# Nanobody edits against a HutD/Ves family protein

Target, a HutD/Ves family protein from Caulobacteraceae: MITTVLPASERTATPWKNGGGVTREVAVWPPGSGLDDFDWRVSMAEVREPGAFSLFPGVERCLTVIEGGLRLTFGGGRAVSLNARSEPSIFPGDRACHGLPVGGAVVDLNVMVRRGRFRSQVERLSNARWRPIGDVALLIALEPLSVIEETRSDHRTTLGVLDGLICAFAPAPPPPTLQVGGRALGVSISAL

Starting nanobody binder, numbered sequentially along its chain: QVQLQESGGGLVQAGGSLRLSCAASGNISSINVMGWYRQAPGKEREFVAAIYYNGRTRYADSVKGRFTISRDNAKNTVYLQMNSLKPEDTAVYYCASNYGLYWGQGTQVTVSS

All structures and effects on binding are computed predictions, not measurements.

## I31V/R58L

I31V/R58L is a large predicted regression from the starting template, with no reliable binding pose. Binder I31 only grazes target A170, whereas R58 in CDR2 forms a salt bridge with target D39, hydrogen-bonds to the D37 backbone and packs against P30. Leucine cannot supply those polar bonds, a plausible cause.

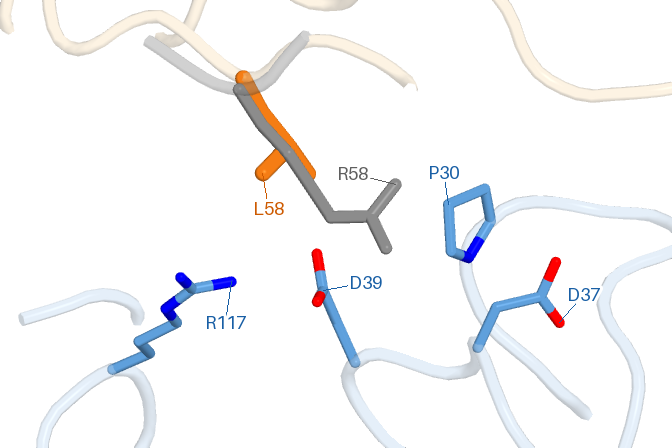
R58L near target P30, D37, D39 and R117, with the old side chain gray, the new one orange and target residues blue. Only one of the repeated predictions is pictured each time, with dashes for its possible hydrogen bonds; the text goes by what most predictions agree on, which may be fewer bonds.

## S29M/S30M/N32L

Put simply, S29M/S30M/N32L is predicted to make the binder stick far less tightly, leaving its placement uncertain. In the template's CDR1, S29 brushes target A170, S30 hydrogen-bonds to the target M1 backbone, and N32 to the backbones of target D135 and F169. Nonpolar replacements may forfeit these bonds.

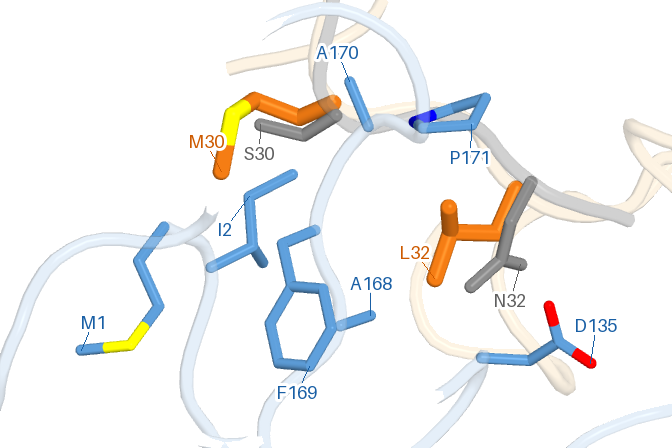
N32L and S30M near target M1, I2, D135 and F169.

## R58F

Predicted binding under R58F is severely impaired, and no dependable pose emerges. This single edit shows that binder position 58 is sensitive. Phenylalanine could still pack on target P30, so the missing charge and hydrogen bonding toward target D39 and D37 probably matter more.

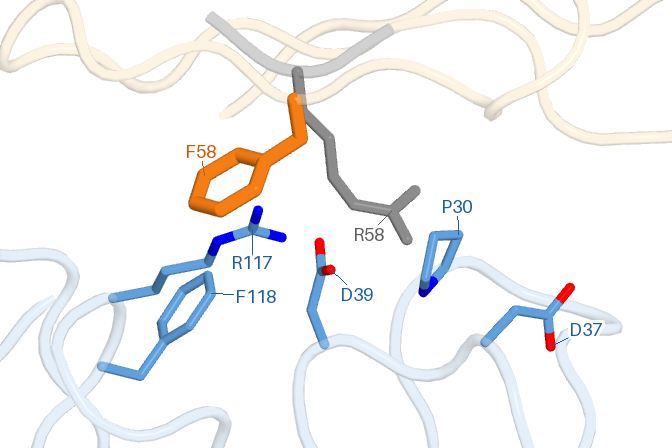
R58F near target P30, D37 and D39.

## N32D/N54W

With N32D/N54W, binding is expected to be much poorer, without a credible pose. Aspartate puts a negative charge where binder N32 meets the acidic target D135. Tryptophan replaces CDR2's N54, which hydrogen-bonds to the target L192 backbone. Either could be responsible.

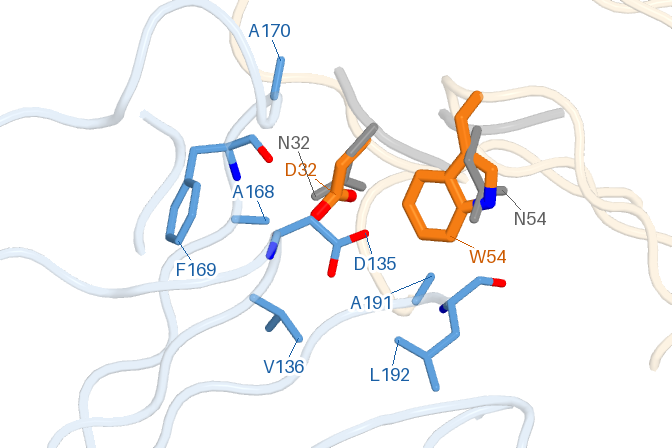
N32D and N54W, overlaid on the template's pose, near target D135, F169 and L192.

## Y52H/R58K/Y99E

The predicted effect of Y52H/R58K/Y99E is strongly unfavorable, and the pose is unresolved. Besides altering R58, the mutant removes two well-connected binder tyrosines. Y52 in CDR2 hydrogen-bonds to target W29 and D39, and Y99 in CDR3 packs against target W29, W40, F118, D135 and V136. Glutamate seems ill suited to that largely nonpolar patch.

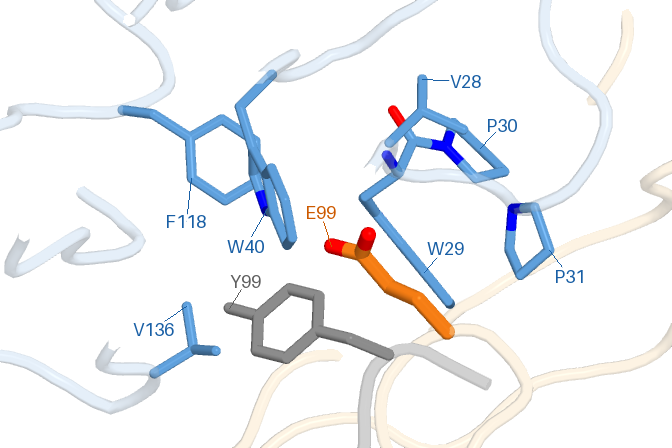
Y99E, overlaid on the template's pose, near target W29, W40, F118 and V136.

## Y99L

Y99L marks a steep computed decline from the template, with no trustworthy pose. Leucine stays hydrophobic but gives up the ring and the hydroxyl of binder Y99, which hydrogen-bonds to target D135. Hydrophobicity alone appears insufficient beside target W29 and W40.

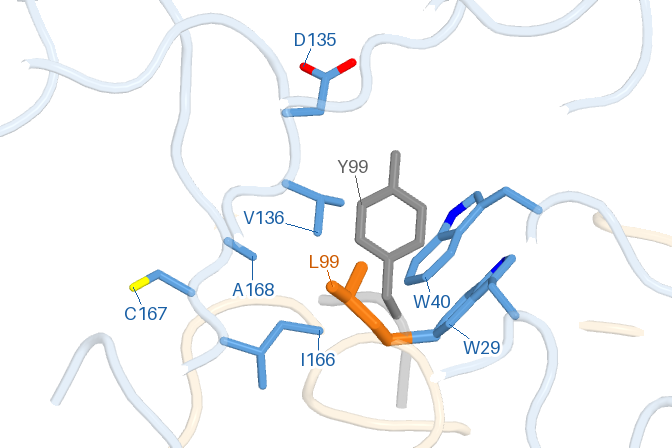
Y99L near target W29, W40, D135 and V136.

## I31F/Y53G/R58K

I31F/Y53G/R58K makes the binder stick less tightly in the prediction, again with an uncertain pose. Phenylalanine enlarges the peripheral binder residue 31, and glycine removes Y53's packing on target P171. Lysine keeps the charge at 58 but may not bridge target D37 and D39 as arginine does. The contributions cannot be separated.

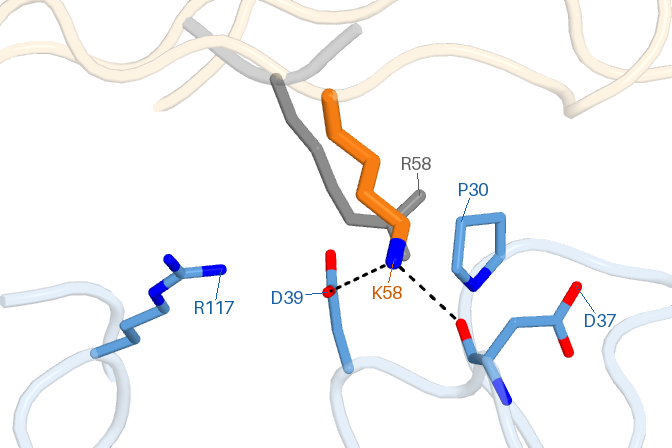
R58K near target P30, D37 and D39.

## Y53E/G100E/L101Y

Modelled binding under Y53E/G100E/L101Y is improved, and this mutant becomes the template. In CDR3, L101 packs only on target I2, whereas Y101 covers target M1, I2, A168, F169 and A170 and hydrogen-bonds to the M1 backbone. Binder E100 packs on target W29, which glycine hardly reaches. Binder E53 loses the tyrosine's contact with target P171.

The pose also shifts, and binder N32 trades its backbone partners for a hydrogen bond to the target D135 side chain. Broader CDR3 packing may explain the gain, although no single edit can be credited.

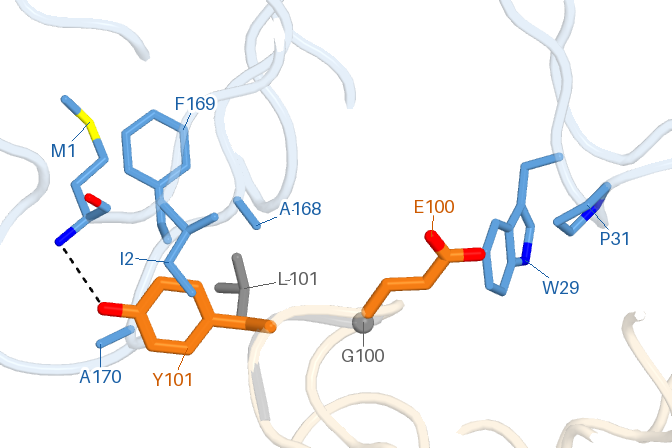
L101Y and G100E, with the old binder overlaid on the new pose, near target M1, I2, W29 and F169.

## A50T/E100G

If A50T/E100G is made, predicted binding is much poorer. Binder T50 in CDR2 adds only a faint touch on target W29. Glycine at 100 gives up packing on that tryptophan, and binder Y99 loses target W40, suggesting a less well seated CDR3.

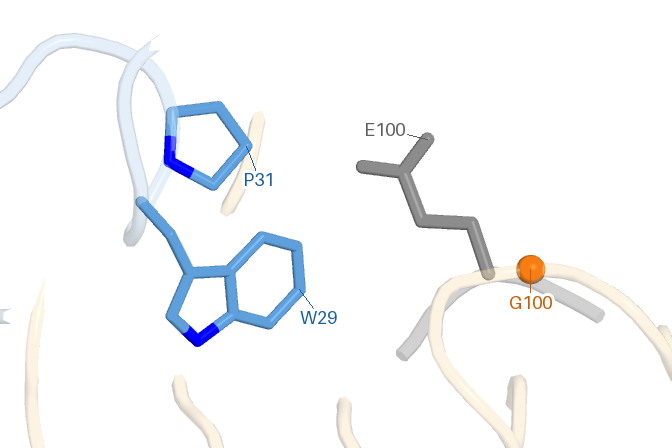
E100G near target W29 and P31.

## I31F/N32R

I31F/N32R has a favorable predicted effect, and both edits enter the template. Binder F31 packs on target P171, where isoleucine has no steady contact. Binder R32 replaces a hydrogen bond to target D135 with a salt bridge and also bonds to the target A191 backbone. These gains apparently outweigh the loss of binder Y101's hydrogen bond to target M1.

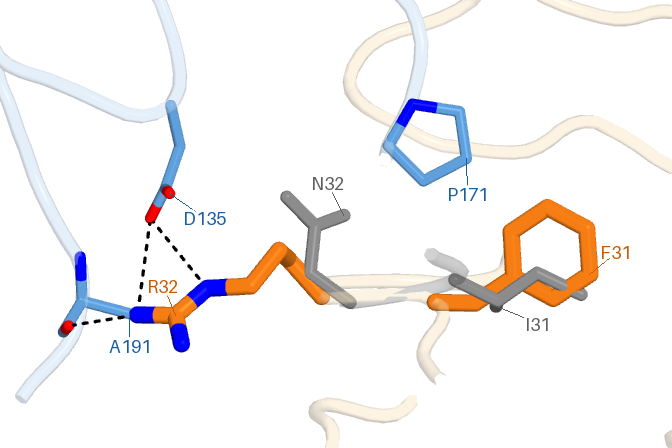
N32R and I31F near target D135, P171 and A191.

## E100G

E100G alone is a large predicted step back from the template. Binder E100 now only skims target W29 and P31, and glycine barely reaches target I2, so direct contacts explain little. Binder R56 loses a salt bridge with target D39, hinting that a flexible glycine unsettles the wider interface.

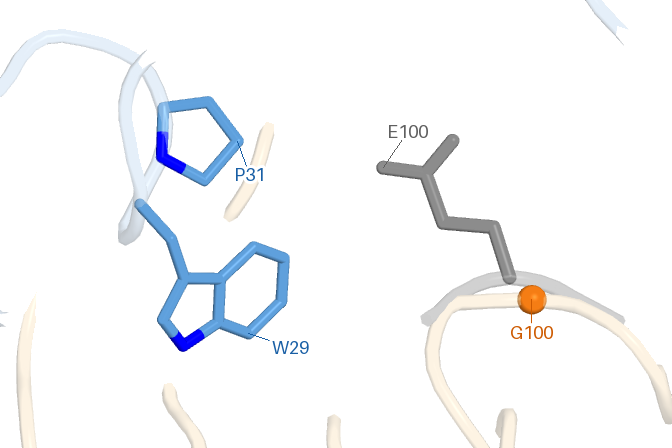
E100G near target W29 and P31.

## R32A/Y52W/R58Y

Put simply, R32A/Y52W/R58Y is expected to loosen binding greatly, and no convincing pose remains. The binder loses the arginines that pair with target D135 and D39, along with the Y52 hydroxyl that bonds to target W29 and D39. Added aromatic bulk does not appear to compensate.

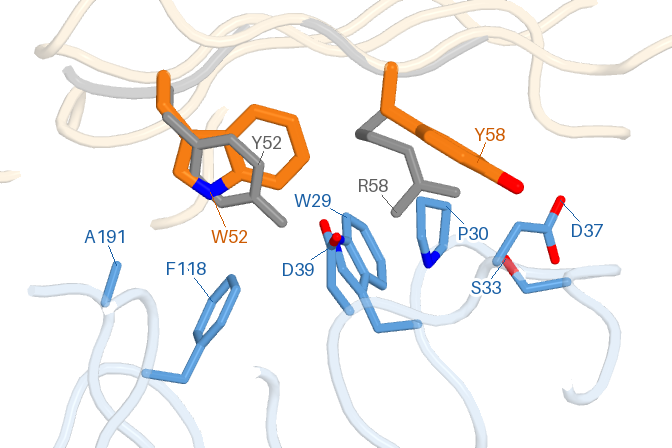
R58Y and Y52W, overlaid on the template's pose, near target W29, D37 and D39.

## E53F

Predicted binding improves under E53F, which is carried forward. Binder E53 has no steady partner, but phenylalanine packs on the nonpolar target A191 and L192. Nearby, binder Y52 regains target A191, and N54 its hydrogen bond to the target L192 backbone. The ring probably helps seat this part of CDR2.

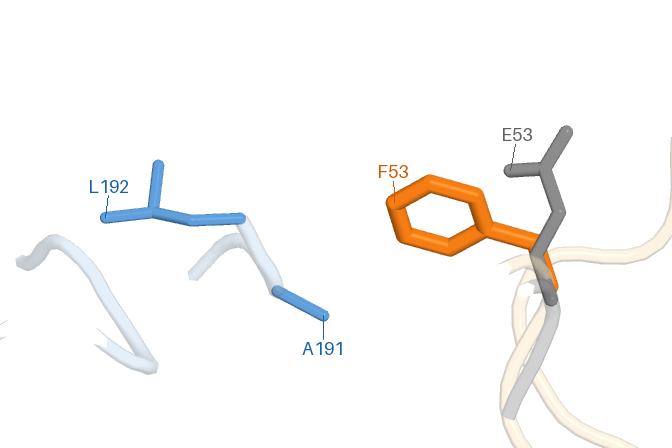
E53F near target A191 and L192.

## Y52R/N98M

With Y52R/N98M, binding is expected to be far poorer, and the binder cannot be placed reliably. Arginine replaces the Y52 ring, which packs on target F118 and A191 and bonds to W29 and D39. Methionine lacks the amide of CDR3's N98, which hydrogen-bonds to the target F169 backbone. Either loss could matter.

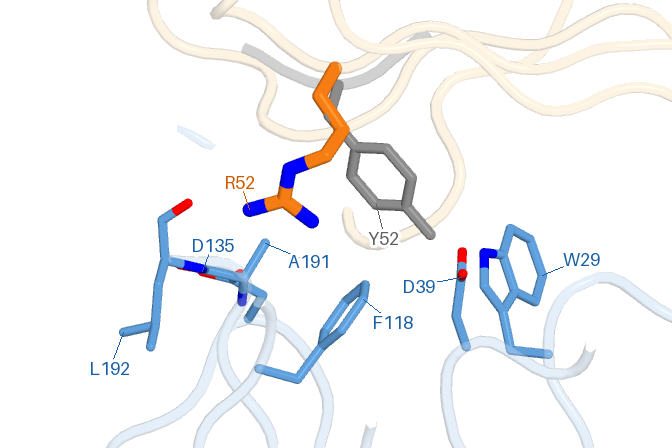
Y52R, overlaid on the template's pose, near target W29, D39, F118 and A191.

## S30N

The predicted effect of S30N is about neutral, and the template keeps serine. Both residues merely graze target P171, consistent with binder position 30 lying at the edge of this interface.

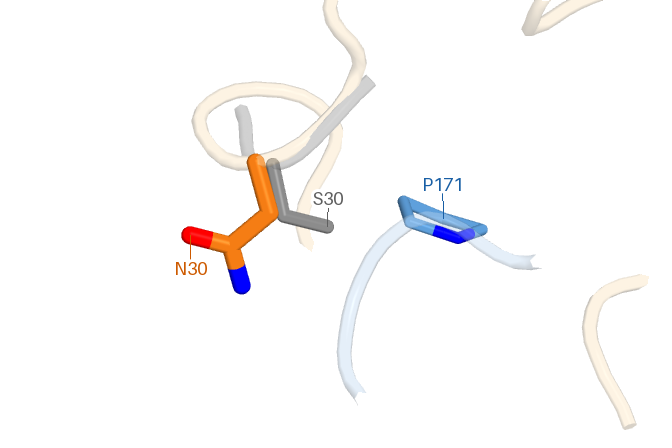
S30N near target P171.

## Y99Q/Y101H

Y99Q/Y101H is a large computed regression and yields no settled pose. Binder Y99 here hydrogen-bonds to target W40 and packs around W29 and V136, while Y101 spans target M1, I2 and A168 through A170. Smaller polar side chains probably cover these patches poorly.

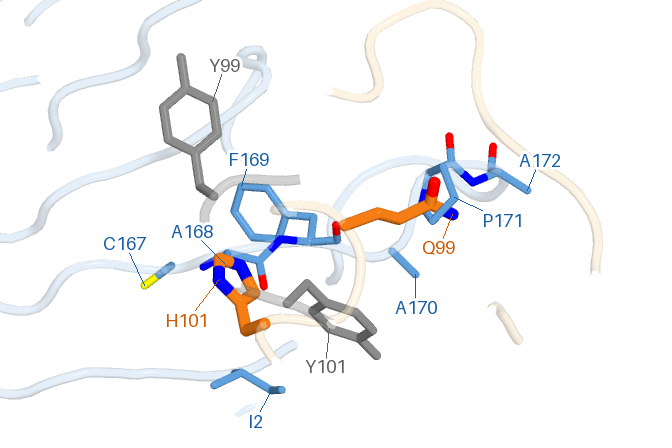
Y99Q and Y101H, overlaid on the template's pose, near target I2, A168, F169 and A170.

## R32Y

R32Y is predicted to make the binder stick much less tightly. Binder Y32 still packs on target D135 and hydrogen-bonds to the D135 and F169 backbones, but the salt bridge and the bond to target A191 disappear. Neutral hydrogen bonds seem a poor substitute for the charge pair.

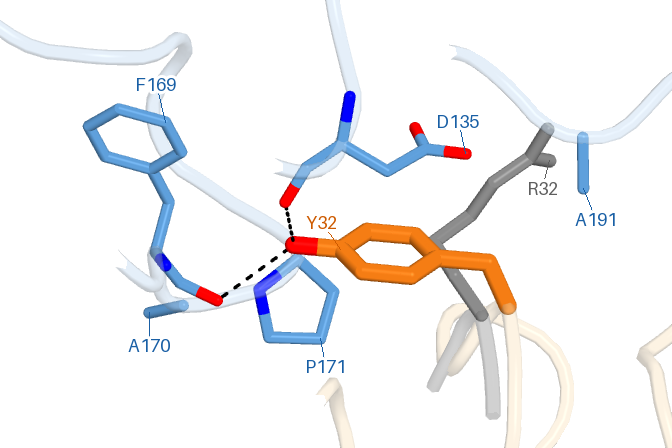
R32Y near target D135, F169 and A191.

## Best design and target preferences

The best design carries I31F/N32R/Y53F/G100E/L101Y relative to the start. It has a confidently modelled interface and far better predicted binding.

Its sequence: QVQLQESGGGLVQAGGSLRLSCAASGNISSFRVMGWYRQAPGKEREFVAAIYFNGRTRYADSVKGRFTISRDNAKNTVYLQMNSLKPEDTAVYYCASNYEYYWGQGTQVTVSS

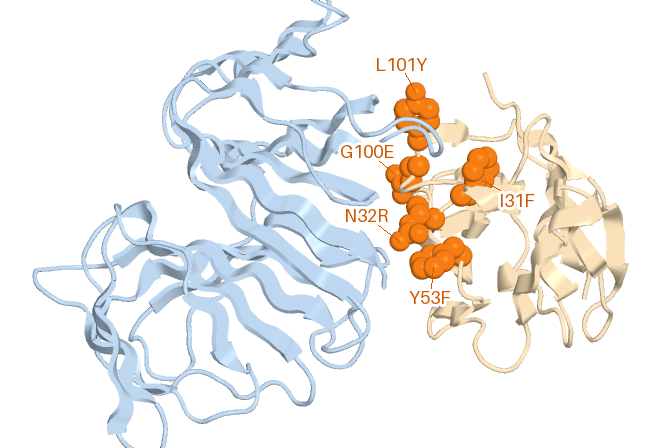
The final complex, with the target pale blue, the binder pale orange and side chains that differ from the start as orange spheres.

The predictions favor arginines at binder positions 32 and 58, paired with target D135 and D39, with binder R56 also engaging D39. They favor aromatics on the nonpolar patches: binder Y99 against target W29 and W40, and F53 against target A191 and L192. Binder Y101 across target M1, I2 and A168 through A170, F31 on target P171, and Y52 bonded to target W29 and D39 fit this pattern, though none is tested alone. Binder N54 and N98 add hydrogen bonds to the target backbone, and position 30 tolerates serine or asparagine.

The clearest predicted liabilities are neutral aromatics in place of binder R32 or R58, leucine in place of Y99, and glycine in place of E100, even though that glutamate makes little direct contact.